Design review of a nanobody against a MoaD/ThiS family protein

The target is a MoaD/ThiS family protein from Cellvibrionales.

Target sequence: MINLLFFGRLGDFAKNVPDTIDASTPREIIEFLQQDFPILAAELRDPHVLIAVNKSIADWDSELTDDCEVAFLPPVTGG

Starting nanobody, numbered sequentially along the chain: QVQLQESGGGLVQAGGSLRLTCALSERVPSSYKVGWFRQPPGKEREFVASLDWYIGRAHYTDSVKGRFTISRDNAENTLYLQMNSLKTEDTAVYYCAAWSVYRRDDVEGVEYWGQGTQVTVSS

Modelled complex:
Amino acid sequence: MINLLFFGRLGDFAKNVPDTIDASTPREIIEFLQQDFPILAAELRDPHVLIAVNKSIADWDSELTDDCEVAFLPPVTGG
Amino acid sequence: QVQLQESGGGLVQAGGSLRLTCALSERVPSSYKVGWFRQPPGKEREFVASLDWYIGRAHYTDSVKGRFTISRDNAENTLYLQMNSLKTEDTAVYYCAAWSVYRRDDVEGVEYWGQGTQVTVSS
């Protein structure tokens, strides 16, 4: 299982999203979220949203390992 | 709601093979896993194998890796468990199950259960 975090304004769209998901890449995560939480998935497709895996910047096709943390960070507006 | 119906159980000698079949009454949501659990005599129901229906990725409990293969037929809406090199420890009621990708592969996470099919492995 992968641990999910949504920072900043992304958290406003993730209110009912479960804390964990079974997925192998961040791309799979957004594909599942598109089915179940389409508004959040649309916000995550903003090209300025960053992905971090275990606090290191990653991309959409990074291979995820069990119990890792995937964080989605909104565009920086003041820092 | 989706209904799950297992078949293919029976009596087999150790070292033998069986293939379990699970017929699904309708398509599961694309964010769902399907799989197999088993309940050995006098023990709790335990995870055996899962398949992400949409992606096709499989997971297995350690004791069955290399011996069991989970697969699907999308056209027939059917899940399979091929069980090779069977051991007496594999004796159990086998259950087909379905649950979301947001849930762990454990009994508490399962949303839909089949009726179960008995597998008995004799020595």

Every structure and outcome here is a prediction, and none rests on a binding measurement.

The first candidate makes Y102F/R103W/D105S in the nanobody's CDR3. Tyr102 lies against target Pro18 and Ile21 and hydrogen-bonds to Asp36, Arg103 grazes target Met1, and Asp105 sits near the like-charged target Asp22. Computed binding goes down sharply, and the starting design remains the parent. No reliable complex is predicted, so the loss of the tyrosine hydroxyl is only one possible cause.

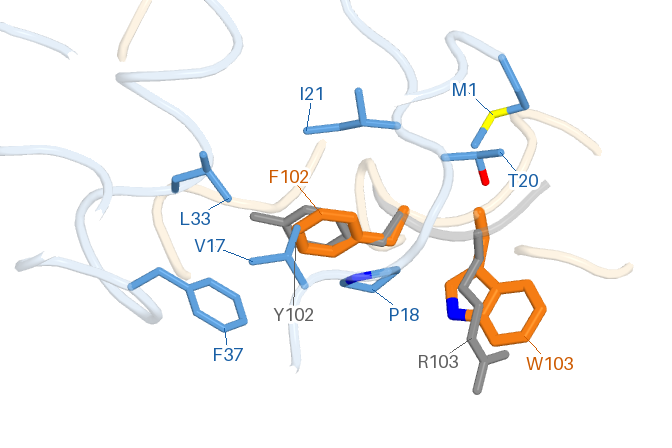
Y102F and R103W near target Met1, Pro18 and Ile21, with old side chains in gray, new ones in orange and target residues in blue. The close-ups each come from a single predicted structure, whose polar contacts are dashed; a bond that most other predictions lack is treated as absent in the text.

In S30N/Y54I/H59K, the outgoing Ser30 hydrogen-bonds to target Gln35, Tyr54 has no steady partner, and His59 just reaches target Asp22. The candidate ranks higher and becomes the parent. Asn30 keeps the hydrogen bond and also rests against Gln35, Ile54 meets target Phe32, and Lys59 forms a salt bridge with Asp22. Both the nonpolar contact and the charge pair could help, but their shares cannot be separated.

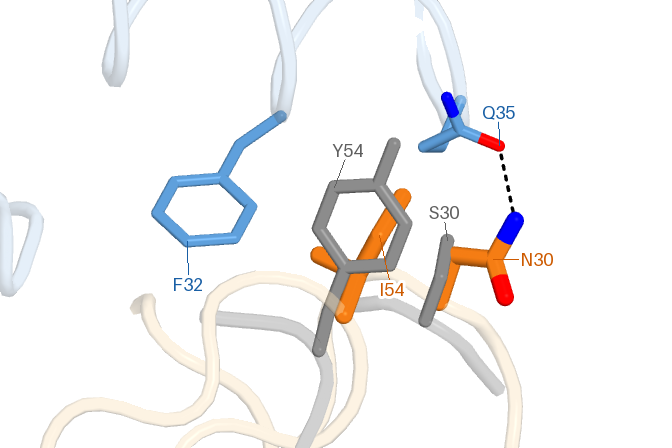
S30N and Y54I beside target Phe32 and Gln35.

R57Y replaces a CDR2 arginine that forms salt bridges with target Asp22 and Glu28, hydrogen-bonds to Ser24 and the Asp22 backbone, and lies along Ala23. The calculation strongly disfavors it and yields no dependable binding geometry. A neutral ring probably cannot replace a flexible, positive side chain that serves both acids at once.

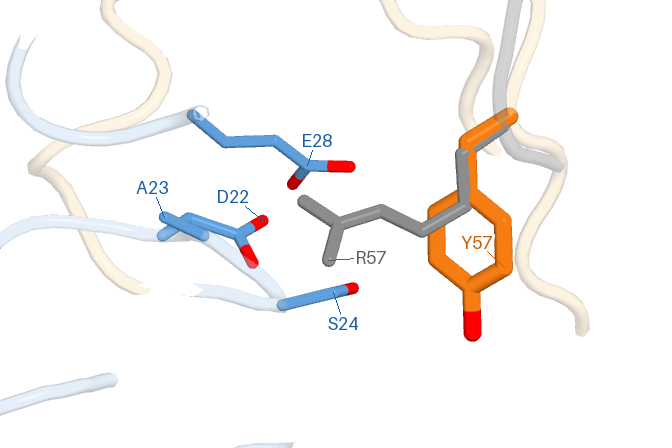
R57Y overlaid on the parent's pose, with target Asp22, Ala23, Ser24 and Glu28.

N30D/R57T/Y102P changes that same arginine, along with Asn30, the partner of target Gln35, and Tyr102, which touches target Pro18, Ile21, Leu33 and Asp36. It ranks far lower and cannot be placed with confidence. Losing Arg57 may be enough, given the previous candidate, though the added acid and the backbone constraint of proline could also contribute.

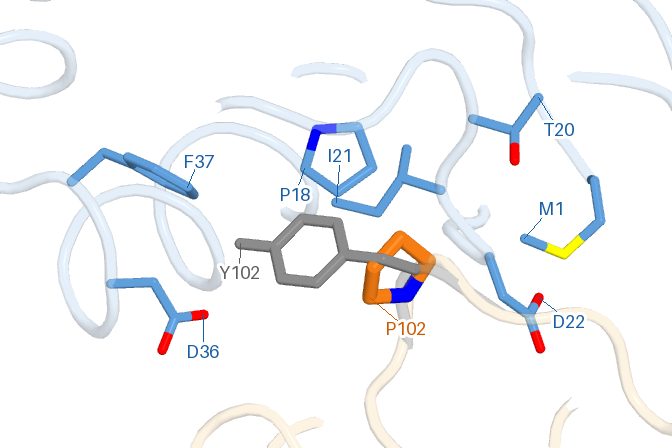
Y102P overlaid on the parent's pose, near target Pro18, Ile21 and Asp36.

D52A acts on a CDR2 aspartate lying close to target Asp22. Computed binding goes up, and the substitution is carried forward. Ala52 only brushes target Phe32, so the gain probably comes from relieving repulsion between neighboring acids without adding bulk.

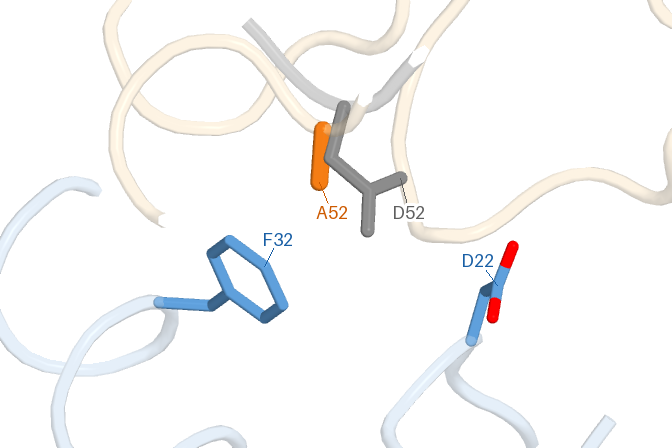
D52A with target Asp22 and Phe32.

K33N/R104Y replaces Lys33, which forms a salt bridge with target Asp22, and Arg104, which leans on target Met1. The candidate ranks lower. Asn33 hydrogen-bonds to Asp22 and Tyr104 still meets Met1. Elsewhere, binder Ile54 reaches target Gln35, Arg57 gains a hydrogen bond to target Ser24, and Asp105 is no longer near Asp22. Trading a charge pair for a neutral hydrogen bond may outweigh these gains, though Tyr104 could share the blame.

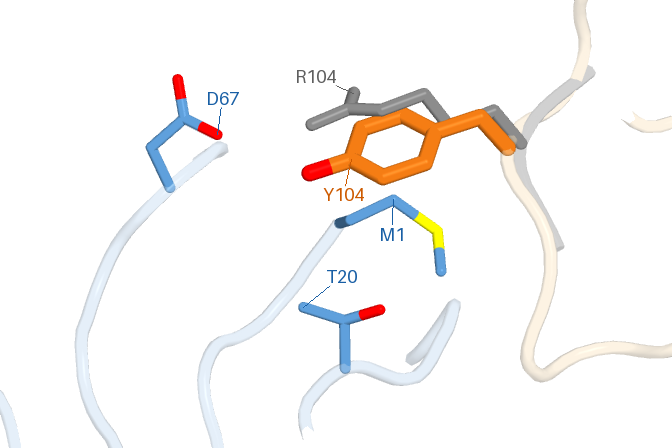
R104Y among target Met1, Thr20 and Asp67.

N30S/S31W/K59D alters the hydrogen bond partners of target Gln35 and Asp36, Asn30 and Ser31, along with the lysine paired with target Asp22. Computed binding drops steeply. Ser30 and Trp31 touch the target without those hydrogen bonds, Tyr102 loses its packing against Asp36, and Asp59 faces Asp22 with a like charge. That charge reversal is a likely cause, and a new salt bridge from Arg104 to target Asp67 does not rescue the candidate.

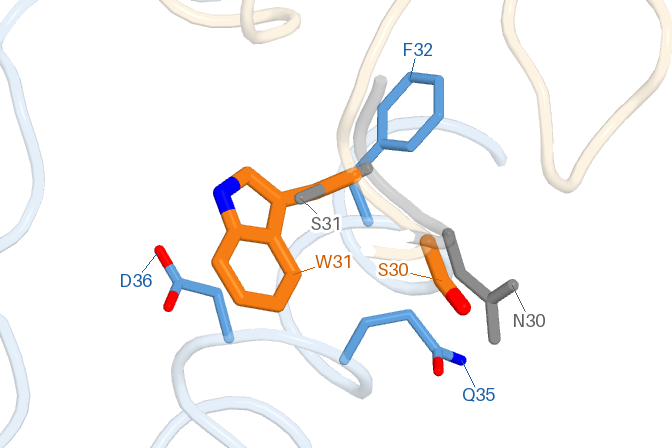
S31W and N30S beside target Phe32, Gln35 and Asp36.

Y102L/R103Y returns to the tyrosine spanning target Pro18, Ile21, Leu33 and Asp36, and to the arginine skimming target Met1. It is strongly disfavored. Leu102 retains only Pro18 and Ile21, Tyr103 makes glancing contacts, and binder Asn30 and Ser31 lose their hydrogen bonds. The shorter side chain at 102 may let CDR1 shift on the target helix.

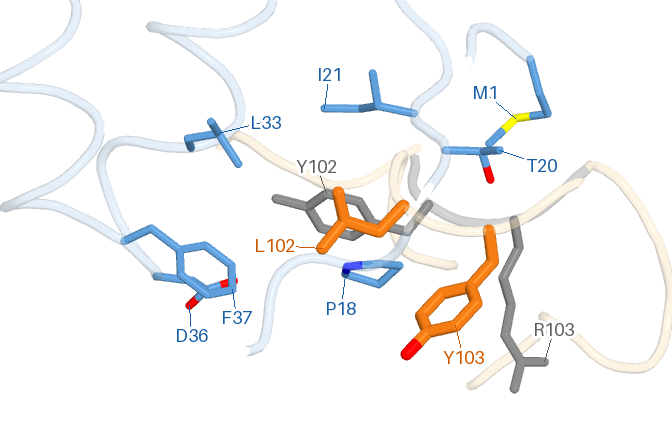
Y102L and R103Y near target Met1, Pro18, Ile21 and Asp36.

S31F/I55V exchanges the serine bonded to target Asp36 and an isoleucine resting on target Glu28 and Phe32. The calculation favors it, making it the new parent. Phe31 lies against Phe32 and Asp36, while Val55 keeps the isoleucine's partners and adds target Glu31. Binder Ala52 settles against Phe32, Asn30 now bonds to target Gln35 through backbone, and Tyr102 lets go of Asp36. Fuller nonpolar cover of Phe32 plausibly repays the lost hydrogen bonds to Asp36, though neither substitution is tested alone.

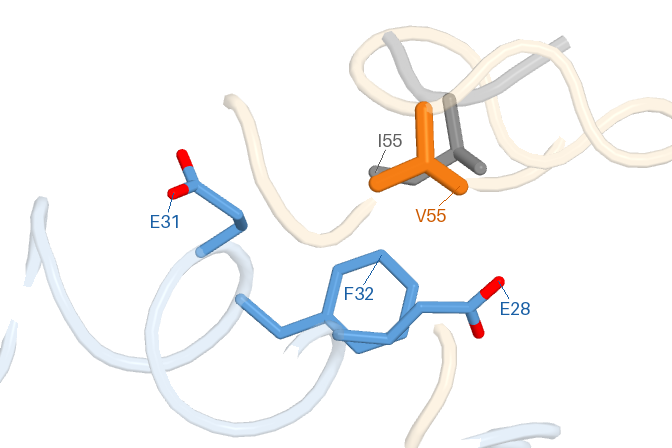
I55V with target Glu28, Glu31 and Phe32.

K59R/V101L changes a lysine paired with target Asp22 and a valine that touches target Ile21 and Phe32 while bonding backbone to backbone with Asp22. The candidate ranks much lower. Arg59 finds no lasting contact. Leu101 keeps the backbone bond but leaves Ile21, and binder Phe31 comes off Phe32. Both substitutions preserve chemical class, which suggests that length and shape matter at one or both sites.

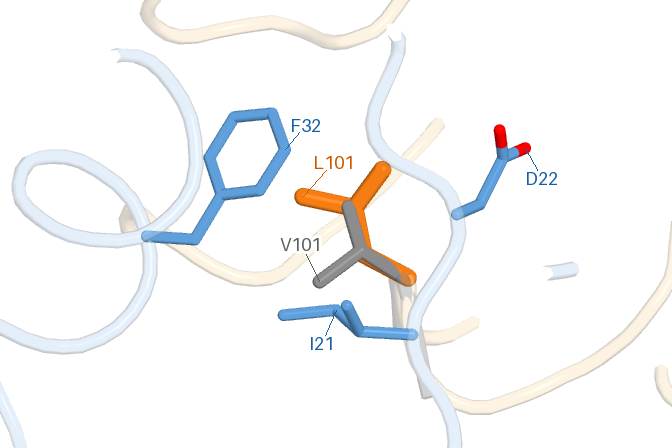
V101L with target Ile21, Asp22 and Phe32.

N30I/F31I replaces the CDR1 pair that bonds to target Gln35 and covers target Phe32 and Asp36. Computed binding goes far down, with no trustworthy complex to inspect. Adjacent beta-branched residues may distort the loop or fail to replace the ring, but no contacts are available to confirm this.

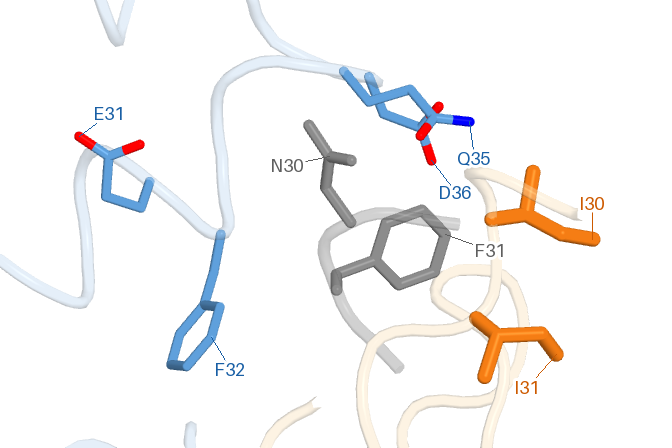
F31I and N30I overlaid on the parent's pose, near target Phe32, Gln35 and Asp36.

V101I/R104T/D105P alters the valine on target Ile21 and Phe32, the arginine on target Met1, and the aspartate near target Asp22. It falls well below the parent, and its placement is uncertain. Any benefit from removing the acid may be overwhelmed by crowding at 101, a shorter side chain at 104, or a proline reshaping CDR3.

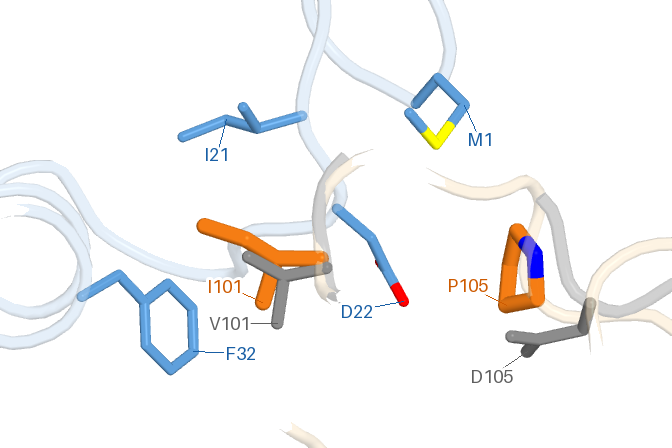
V101I and D105P near target Met1, Ile21, Asp22 and Phe32.

A52L enlarges the alanine that now sits against target Phe32. The calculation disfavors it heavily. Leu52 still touches Phe32, but binder Ile54 loses that ring, Val55 loses target Glu28, and Asn30 loses its bond to target Gln35. The space appears too tight for leucine, which probably pushes its neighbors off the helix.

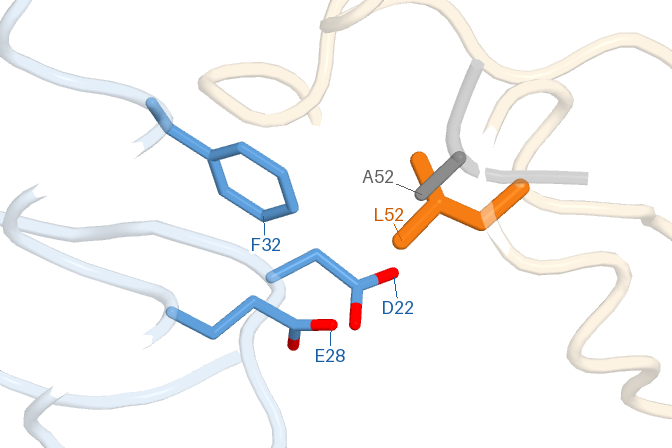
A52L with target Asp22, Glu28 and Phe32.

F31P/V55I removes the ring lying on target Phe32 and Asp36 and restores isoleucine where Val55 meets target Glu28, Glu31 and Phe32. Computed binding goes down. Pro31 touches Phe32 and Gln35 of the target, Ile55 misses Glu31, and binder Asn30 loses its backbone bond. A poorer fit along the helix is likely, and either substitution could cause it.

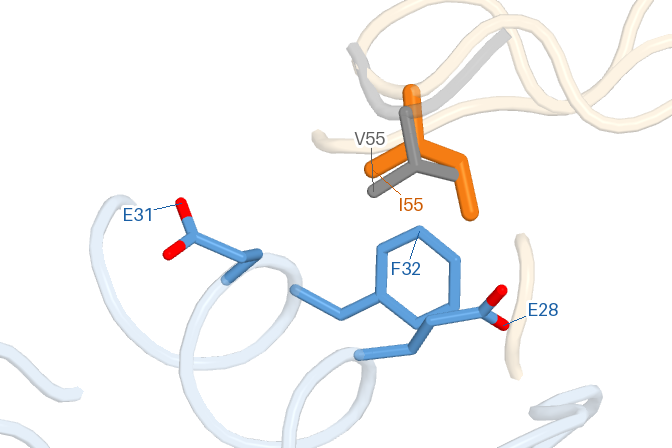
V55I with target Glu28, Glu31 and Phe32.

K33H/K59Y/R103I replaces both lysines paired with target Asp22, plus the arginine at the edge of target Met1. The candidate ranks far lower and has no convincing bound arrangement. Stripping positive charge from around Asp22 is the simplest explanation, consistent with the earlier candidates carrying Asn33 or Asp59.

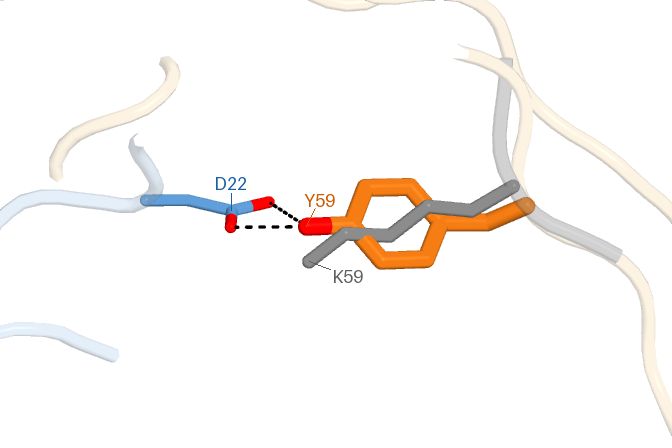
K59Y beside target Asp22.

F31A/V101G/Y102F trims Phe31, which meets target Phe32 and Asp36, Val101, which meets target Ile21 and Phe32, and Tyr102, which meets target Pro18 and Ile21. Computed binding goes down by a wide margin. Ala31 keeps only Phe32, Gly101 keeps only its backbone bond, and Phe102 retains the tyrosine's contacts. Lost packing at 31 and 101 is a plausible reason, although a cost from Phe102 cannot be excluded.

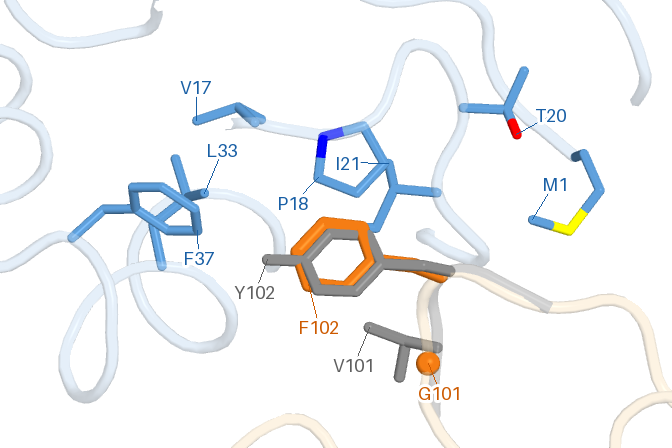
Y102F and V101G near target Pro18, Thr20 and Ile21.

The best design overall is the parent established by S31F/I55V. It carries S30N/S31F/D52A/Y54I/I55V/H59K, ranks far above the start, and has a confidently predicted interface.

Final sequence: QVQLQESGGGLVQAGGSLRLTCALSERVPNFYKVGWFRQPPGKEREFVASLAWIVGRAKYTDSVKGRFTISRDNAENTLYLQMNSLKTEDTAVYYCAAWSVYRRDDVEGVEYWGQGTQVTVSS

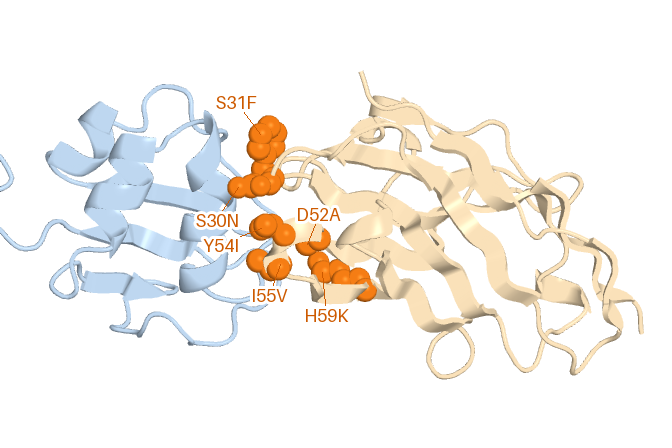
The whole final complex, with the target in pale blue, the nanobody in pale orange and side chains that differ from the start as orange spheres.

The predictions favor a binder that surrounds target Asp22 with positive charge and target Phe32 with closely fitted nonpolar side chains. Binder Lys33, Arg57 and Lys59 supply the charge. The evidence is most direct for Arg57, which also reaches target Glu28. Binder Phe31, Ile54, Val55 and Val101 cover Phe32, and position 52, near both target residues, does best small and uncharged, as alanine.

Around this core, binder Val101 bonds to the Asp22 backbone, Asn30 holds target Gln35, and Tyr102 covers target Pro18 and Ile21. Every candidate replacing Val101 or Tyr102 ranks far lower, though always with other substitutions present, so keeping both is the cautious choice. The calculation argues against an acid or a bulky residue at 52 and against losing Arg57. Less directly, it also disfavors replacing either lysine or giving up the phenylalanine at 31.